Shaping a minibinder against UPF0102 protein GX943_03060

The target, UPF0102 protein GX943_03060: MAKPPVKLKKKIFSKKLLSNLSFKQGCLAETIASAFLTKNNYQILARNLRFKNHELDIIALDLQYDEYVFTEVKWRKNNRFGEGSDAVDYKKILSMQIVAKQWLKKQKFPKAWRFDIISLVGNLQSQNLKIRHFKNITWL

The starting minibinder, 66 residues long: DIPKKFQEKNIDILKEFAKYLKEEDLEKESRELLKSIKILEKLMEEGKEEEFDKALEKIIKKFLNN

Modelled complex:
């Protein structure tokens, strides 16, 4: 088998490092979003749920409206497309629904529920991080 | 725990790449990378998480994307 060029090997290592950074940034973004929800009168019920090949970042209880809130966390380092990208991602909503329906089947108390997005723009470790909460995104 | 575990994992990957560079007779580049890794290790021990991430991105750009 031919020896791969050094450039290809650099690309493989770069991908590993960038994948790790992406995973860490996702974990940090979710932690910030959870803290934001808690500060704003939500109770965190679950985080990082997986069912089959689908993921759901946060399940919270909206204590003001007594609703289950299935929350996607989005992070961007800059706002190049961020504010214009509030449009509903139907593929992601369908994926979230799969996990949410599985979780809802296990709940003893039926409640209204909705899907929300928490958008984080900027440096996750900076006090200038912009946090936006888009509620009930299935109506958008 | 997550910051330290992330930092150690990435340092190990970079050390593996430095070893690869040495095996490929790119010893000058390997030595430069090892110096940069030492800076990362110091930032990790000092708990400077943001500075660590910035330095890691620069290392990727300098050594892996050229």

The site is a largely helical stretch near the target's N terminus, where Val6, Phe13, Leu17, Leu18 and Leu21 lie among lysines and the polar Ser14 and Asn20. The binder meets it mainly with helices 1 and 3, and helix 3 also reaches target loop residues Asn123 and Gln125. All structures and binding outcomes here are computed rather than measured. Substitutions are always in the binder, and each mutant is built from and compared with the best design so far.

Q: Binder Glu8 has no steady target contact, while Leu26, in a loop, rests on target Val6. What does p.Glu8Lys/p.Leu26Tyr do?

A: Predicted affinity falls, and no reliable bound structure emerges. Tyrosine may be too bulky beside target Val6, though the charge reversal could also matter.

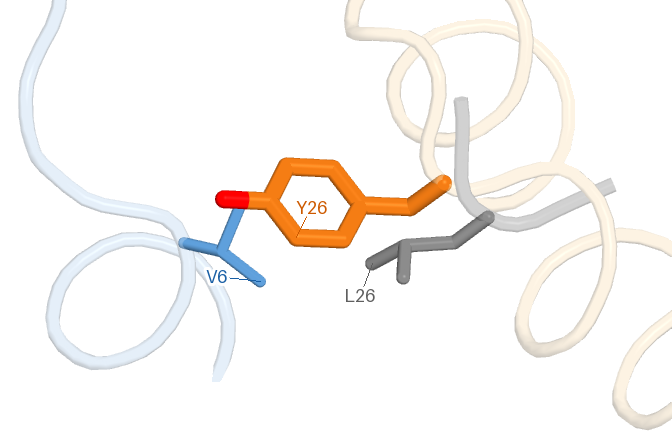
Binder p.Leu26Tyr beside target Val6, with the old side chain gray, the new one orange and the target's residues blue. Only one of the repeated predictions is pictured each time, with dashes for its possible hydrogen bonds; the text goes by what most predictions agree on, which may be fewer bonds.

Q: In helix 1, Leu14 touches target Leu17; in helix 2, Glu29 forms a salt bridge with target Lys10. How does p.Leu14Gln/p.Glu29Asp fare?

A: Computed binding goes down sharply, leaving the binder's placement uncertain. Glutamine probably suits a leucine partner poorly, and the shorter aspartate may struggle to reach the lysine.

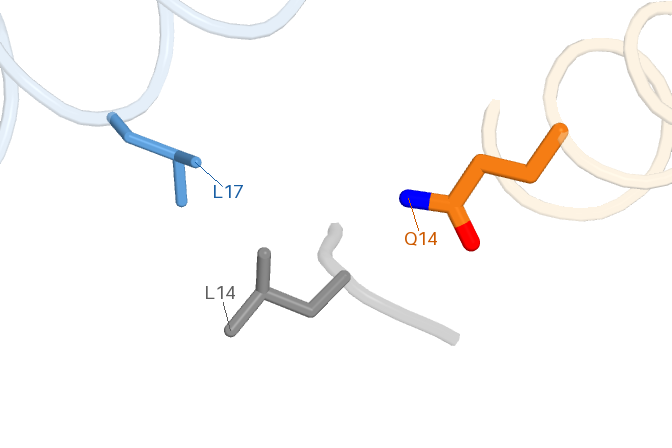
Binder p.Leu14Gln near target Leu17, overlaid on the earlier pose.

Q: Binder Phe17 lies against target Lys10 and Phe13, while binder Glu57 touches target Leu21 and pairs with target Lys77. What about p.Phe17Leu/p.Glu57Gln?

A: The prediction is about level, so the starting design stays. Leucine keeps the contact with target Phe13, which may be enough. Glutamine only grazes target Leu21, the salt bridge goes, and hydrogen bonds to target Gln125 and Lys10 disappear elsewhere.

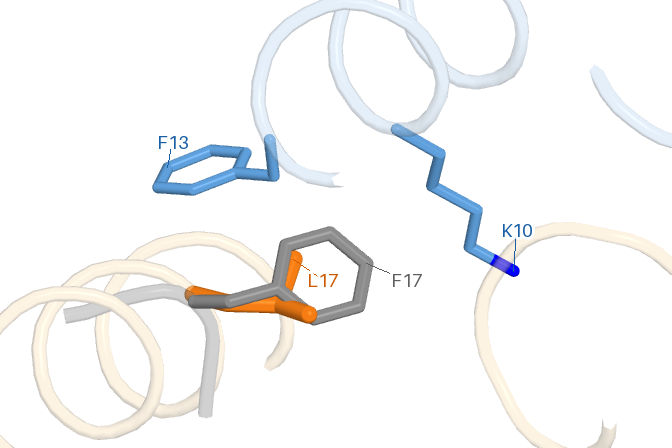
Binder p.Phe17Leu with target Lys10 and Phe13.

Q: Like Phe17, binder Leu64 in helix 3 covers target Lys10 and Phe13, and it also meets target Ser14. What follows from p.Phe17Asn/p.Leu64His?

A: This mutant comes out far behind in the prediction, without a dependable pose. Placing more polar groups around the target's Phe13 ring likely weakens hydrophobic packing.

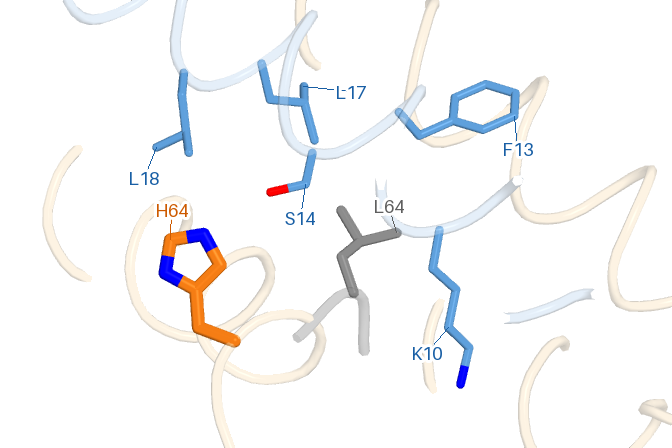
Binder p.Leu64His, overlaid on the earlier pose, near target Lys10, Phe13 and Ser14.

Q: Binder Asp53 pairs with target Lys24, and Asn65, in the binder's tail, hydrogen-bonds to target Ser14. Where does p.Asp53Glu/p.Asn65Leu land?

A: Predicted affinity is essentially unchanged, and the mutant is not kept. Glutamate preserves the salt bridge and reaches target Leu21, perhaps offsetting lost hydrogen bonds to target Ser14 and Gln125.

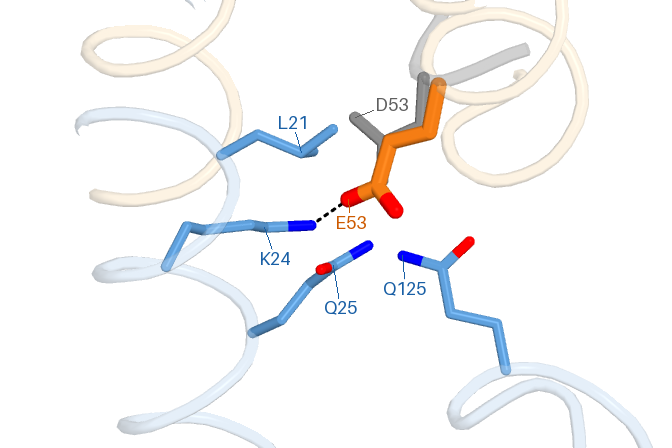
Binder p.Asp53Glu among target Leu21, Lys24, Gln25 and Gln125.

Q: Ile13 of binder helix 1 nestles among target Phe13, Lys16 and Leu17. Changing it along with the tail asparagine gives p.Ile13Arg/p.Asn65Pro. What happens?

A: It is predicted to bind worse and cannot be placed with confidence. Arginine plausibly brings charge into a greasy patch, while proline lacks asparagine's hydrogen-bonding side chain.

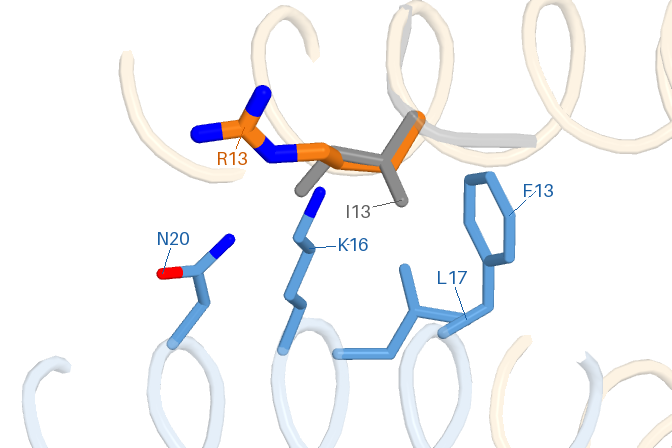
Binder p.Ile13Arg on the earlier pose, with target Phe13, Lys16, Leu17 and Asn20.

Q: Return to binder Leu14 and Leu26, which touch target Leu17 and Val6 respectively. What would you expect of p.Leu14Phe/p.Leu26Gln?

A: Predicted affinity falls steeply, with no trustworthy complex to inspect. The ring may crowd a space that fits leucine, and glutamine offers valine a less hydrophobic partner.

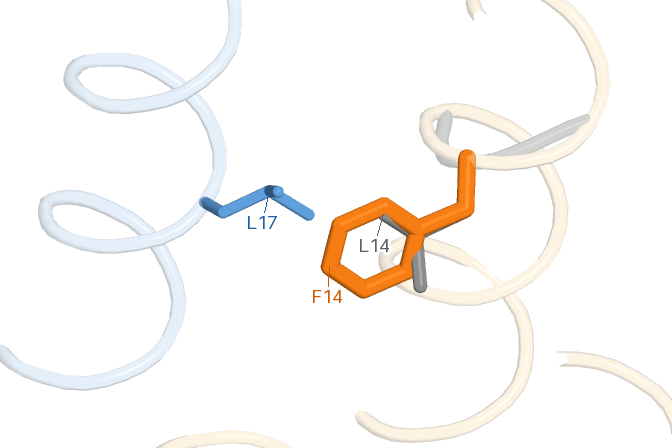
Binder p.Leu14Phe beside target Leu17, superimposed on the earlier pose.

Q: Neighbours Leu64 and Asn65 in the binder both meet target Ser14, the leucine also covering target Lys10 and Phe13. How about enlarging both, with p.Leu64Tyr/p.Asn65Gln?

A: Computed binding goes down, and the pose is doubtful. There may be little room for a ring at position 64, which would also fit the histidine result.

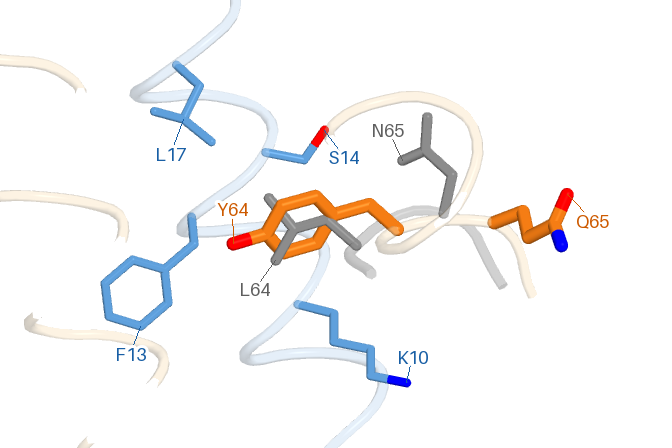
Binder p.Leu64Tyr/p.Asn65Gln with target Lys10, Phe13, Ser14 and Leu17.

Q: Toward opposite ends of binder helix 1, Phe6 leans on target Lys24, and Tyr20 on target Val6 and Lys9. What does p.Phe6Tyr/p.Tyr20Asp bring?

A: The mutant is predicted to bind much worse, and its orientation is unresolved. Despite the nearby lysines, aspartate probably cannot replace tyrosine's broad packing surface. The added hydroxyl at position 6 may contribute.

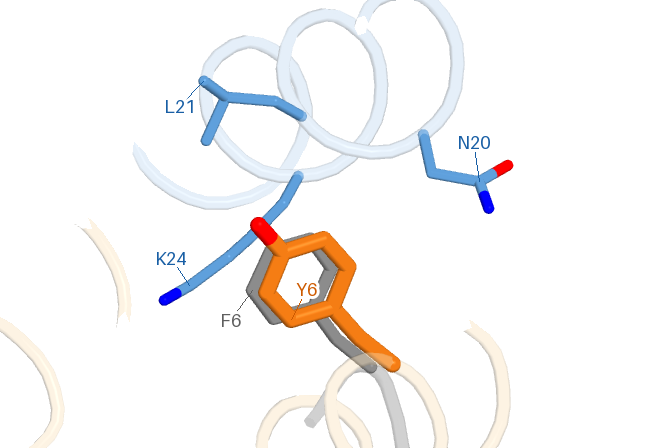
Binder p.Phe6Tyr near target Asn20, Leu21 and Lys24.

Q: Ile60 of binder helix 3 sits on target Leu17 and Leu18, and binder Leu26 still touches target Val6. How does p.Leu26Tyr/p.Ile60Arg compare?

A: It comes out far behind in the prediction, with no convincing pose. The earlier mutant carrying this tyrosine lost less, suggesting that the long, positive arginine fits poorly against this lysine-rich stretch.

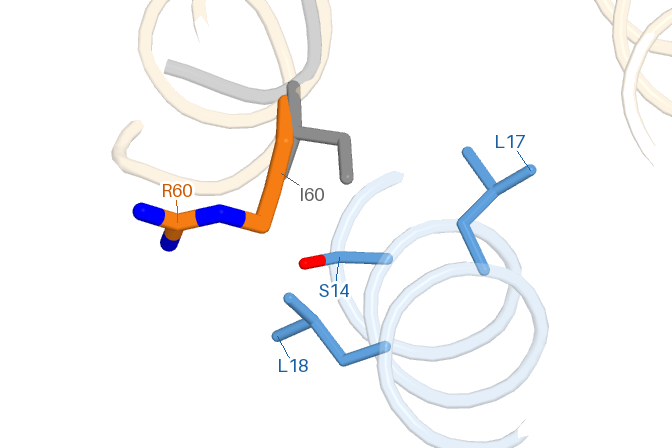
Binder p.Ile60Arg, laid onto the earlier pose, with target Ser14, Leu17 and Leu18.

Q: Binder Glu49 lies against target Lys24 and Gln125, making a salt bridge and a hydrogen bond. What if it changes together with the leucine-facing Ile60, in p.Glu49Ser/p.Ile60Asp?

A: Predicted affinity rises, and this becomes the best design so far. Serine keeps the bond to target Gln125. Aspartate touches target Leu18 and hydrogen-bonds to target Ser14, a bond that binder Asn65 loses. Elsewhere, binder Ile2 gains target Leu28, binder Leu56 gains target Leu17, and the backbone of binder Phe6 bonds to target Asn20. The smaller side chains may let the helices settle more snugly, though neither can be credited alone.

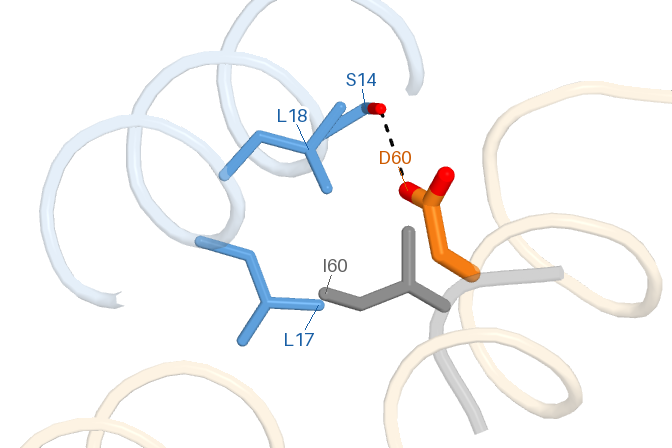
Binder p.Ile60Asp with target Ser14, Leu17 and Leu18.

Q: Binder Asn10 now touches target Leu17 and hydrogen-bonds to target Asn20, while binder Glu57 only brushes target Leu21 and Lys77. What of p.Asn10Ser/p.Glu57Met?

A: Computed binding goes up, and both substitutions are carried forward. Serine retains the hydrogen bond, and methionine lies against target Leu18. Binder Ile2 and Phe6 gain target Cys27 and Leu21 respectively, although Phe6 leaves target Phe23 and binder Asp60 leaves target Leu18. A compact polar group and a flexible hydrophobic one seem to match their partners well.

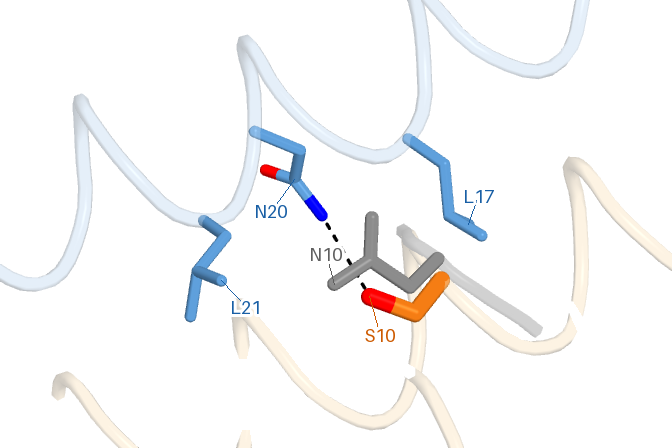
Binder p.Asn10Ser with target Leu17, Asn20 and Leu21.

Q: Binder Pro3 skims target Lys24, Leu28 and Gln125, and binder Glu50 hydrogen-bonds to target Asn123. Which way does p.Pro3Ile/p.Glu50Met go?

A: It comes out ahead in the prediction and is the new best design so far. Isoleucine makes only glancing contact, methionine trades the hydrogen bond for packing against target Gln125, and binder Phe17 gains target Lys9. The added packing may help, as might a change at the start of helix 1.

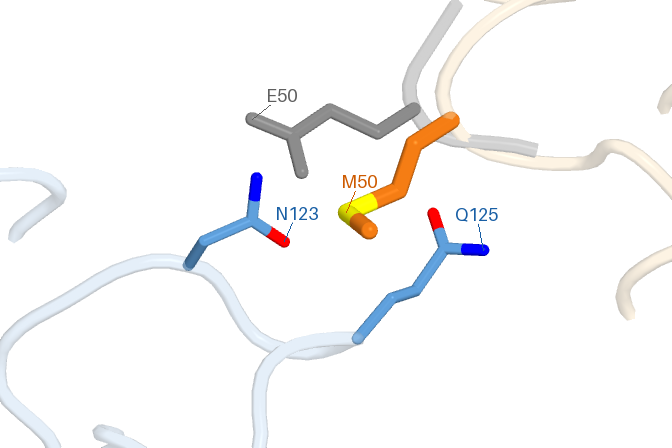
Binder p.Glu50Met beside target Asn123 and Gln125.

Q: Binder Leu56 presses on target Leu17, while binder Asn65 now scarcely reaches target Ser14. What does p.Leu56Glu/p.Asn65Val do?

A: Predicted affinity falls a long way, and the bound arrangement is uncertain. A carboxylate against target Leu17 is the likelier cause, since an earlier mutant tolerates a hydrophobic residue at position 65.

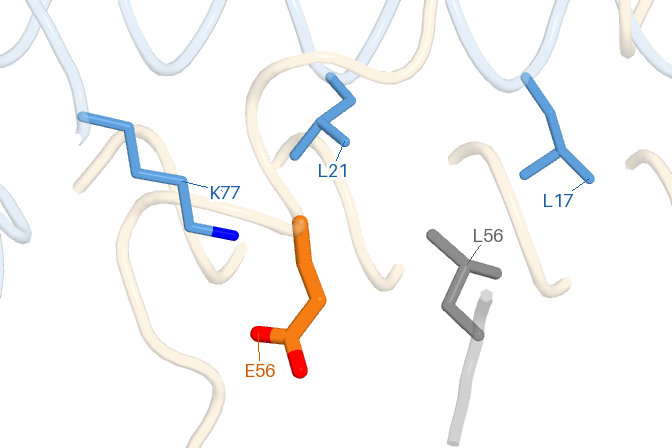
Binder p.Leu56Glu, overlaid on the earlier pose, with target Leu17, Leu21 and Lys77.

Q: Binder Lys9 lies along target Asn20, to which binder Ser10 hydrogen-bonds. How does p.Lys9Glu/p.Ser10Asn turn out?

A: It is predicted to bind worse. The restored asparagine keeps the hydrogen bond and touches target Leu17, but glutamate hardly meets target Asn20, and the backbone bond from binder Phe6 is lost. A looser fit around target Asn20 may be responsible.

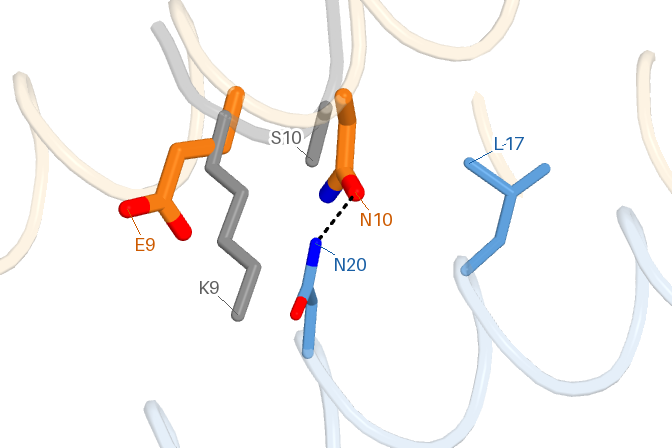
Binder p.Lys9Glu/p.Ser10Asn with target Leu17 and Asn20.

Q: Binder Phe6 now spans target Asn20, Leu21 and Lys24, and binder Met57 covers target Leu18. What comes of p.Phe6Leu/p.Met57Ala?

A: Computed binding goes down heavily. Leucine keeps the backbone bond but packs against target Phe23 and Lys24, alanine makes no lasting contact, and binder Ile2 loses target Lys24 and Leu28. Uncovering the target's leucines probably explains much of the cost.

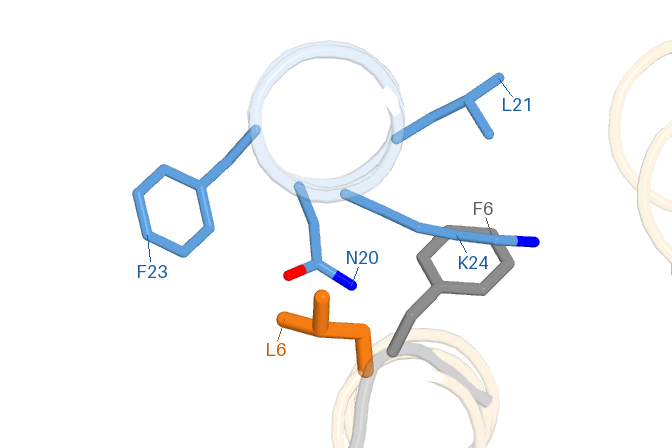
Binder p.Phe6Leu among target Asn20, Leu21, Phe23 and Lys24.

Q: Binder Leu14 still meets target Leu17, and binder Tyr20 meets target Val6 and Lys9. What about p.Leu14Lys/p.Tyr20Arg?

A: This mutant is predicted to bind far worse. It adopts a different pose, in which neither new side chain holds a steady contact. Lost packing and repulsion from the target's lysines are both plausible causes.

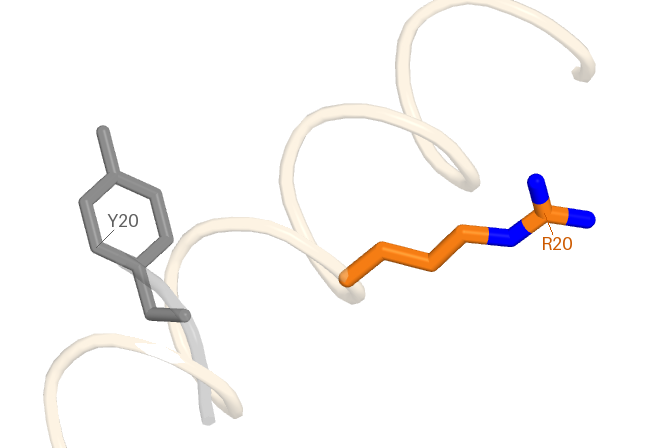
Binder p.Tyr20Arg, with the old binder laid onto the new pose and no target residue near enough to draw.

Q: Take the binder's rings again, Phe6 on target Asn20, Leu21 and Lys24, and Tyr20 on target Val6 and Lys9. How does p.Phe6Met/p.Tyr20His fare?

A: It comes out behind in the prediction. Methionine keeps the backbone bond but shifts from target Leu21 toward Phe23, and histidine exchanges target Val6 for Phe13. Despite new contacts elsewhere, binder Ile2 loses target Lys24 and Leu28, and binder Glu24 loses its salt bridge to target Lys3. The original rings may seat both ends of helix 1 better.

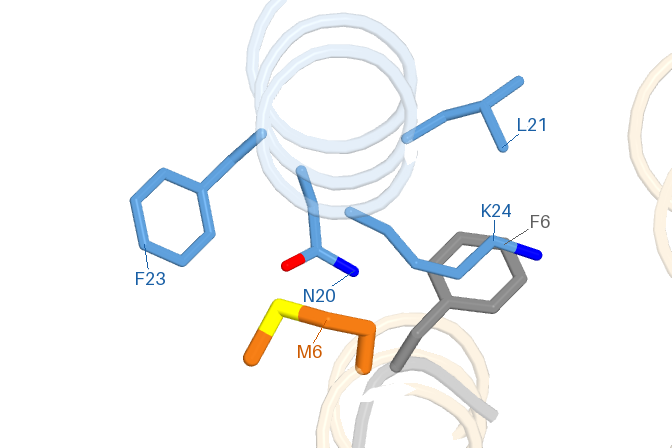
Binder p.Phe6Met among target Asn20, Leu21, Phe23 and Lys24.

The best design overall carries p.Pro3Ile/p.Asn10Ser/p.Glu49Ser/p.Glu50Met/p.Glu57Met/p.Ile60Asp. It is predicted to bind far better than the start, with a confidently modelled interface.

Its sequence: DIIKKFQEKSIDILKEFAKYLKEEDLEKESRELLKSIKILEKLMEEGKSMEFDKALMKIDKKFLNN

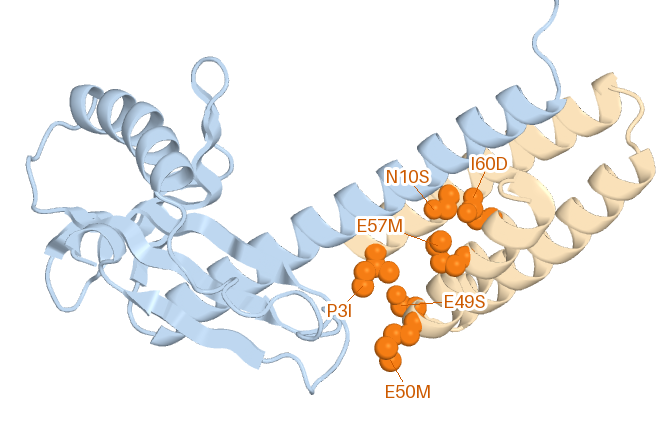
The final complex, with the target pale blue, the binder pale orange and side chains that differ from the start as orange spheres.

Because the substitutions come in pairs, preferences at single positions remain inferences. The predictions favor a hydrophobic centre, with binder Ile13, Leu14, Phe17, Leu56 and Leu64 around target Phe13 and Leu17; leucine also appears tolerable at binder position 17. On either side they favor the binder's Phe6 and Tyr20 rings, its Leu26 against target Val6, and methionines at 50 and 57 against target Gln125 and Leu18.

Polar partners are favored where they are short and well placed: binder Ser10, Ser49 and Asp60 bond to target Asn20, Gln125 and Ser14 respectively, while binder Glu24, Glu29 and Asp53 pair with target lysines. The predictions argue against charged or polar groups in the hydrophobic centre, rings in place of the leucines at 14, 26 and 64, giving up the side chains at 6 and 20, and new positive charges facing this lysine-rich surface.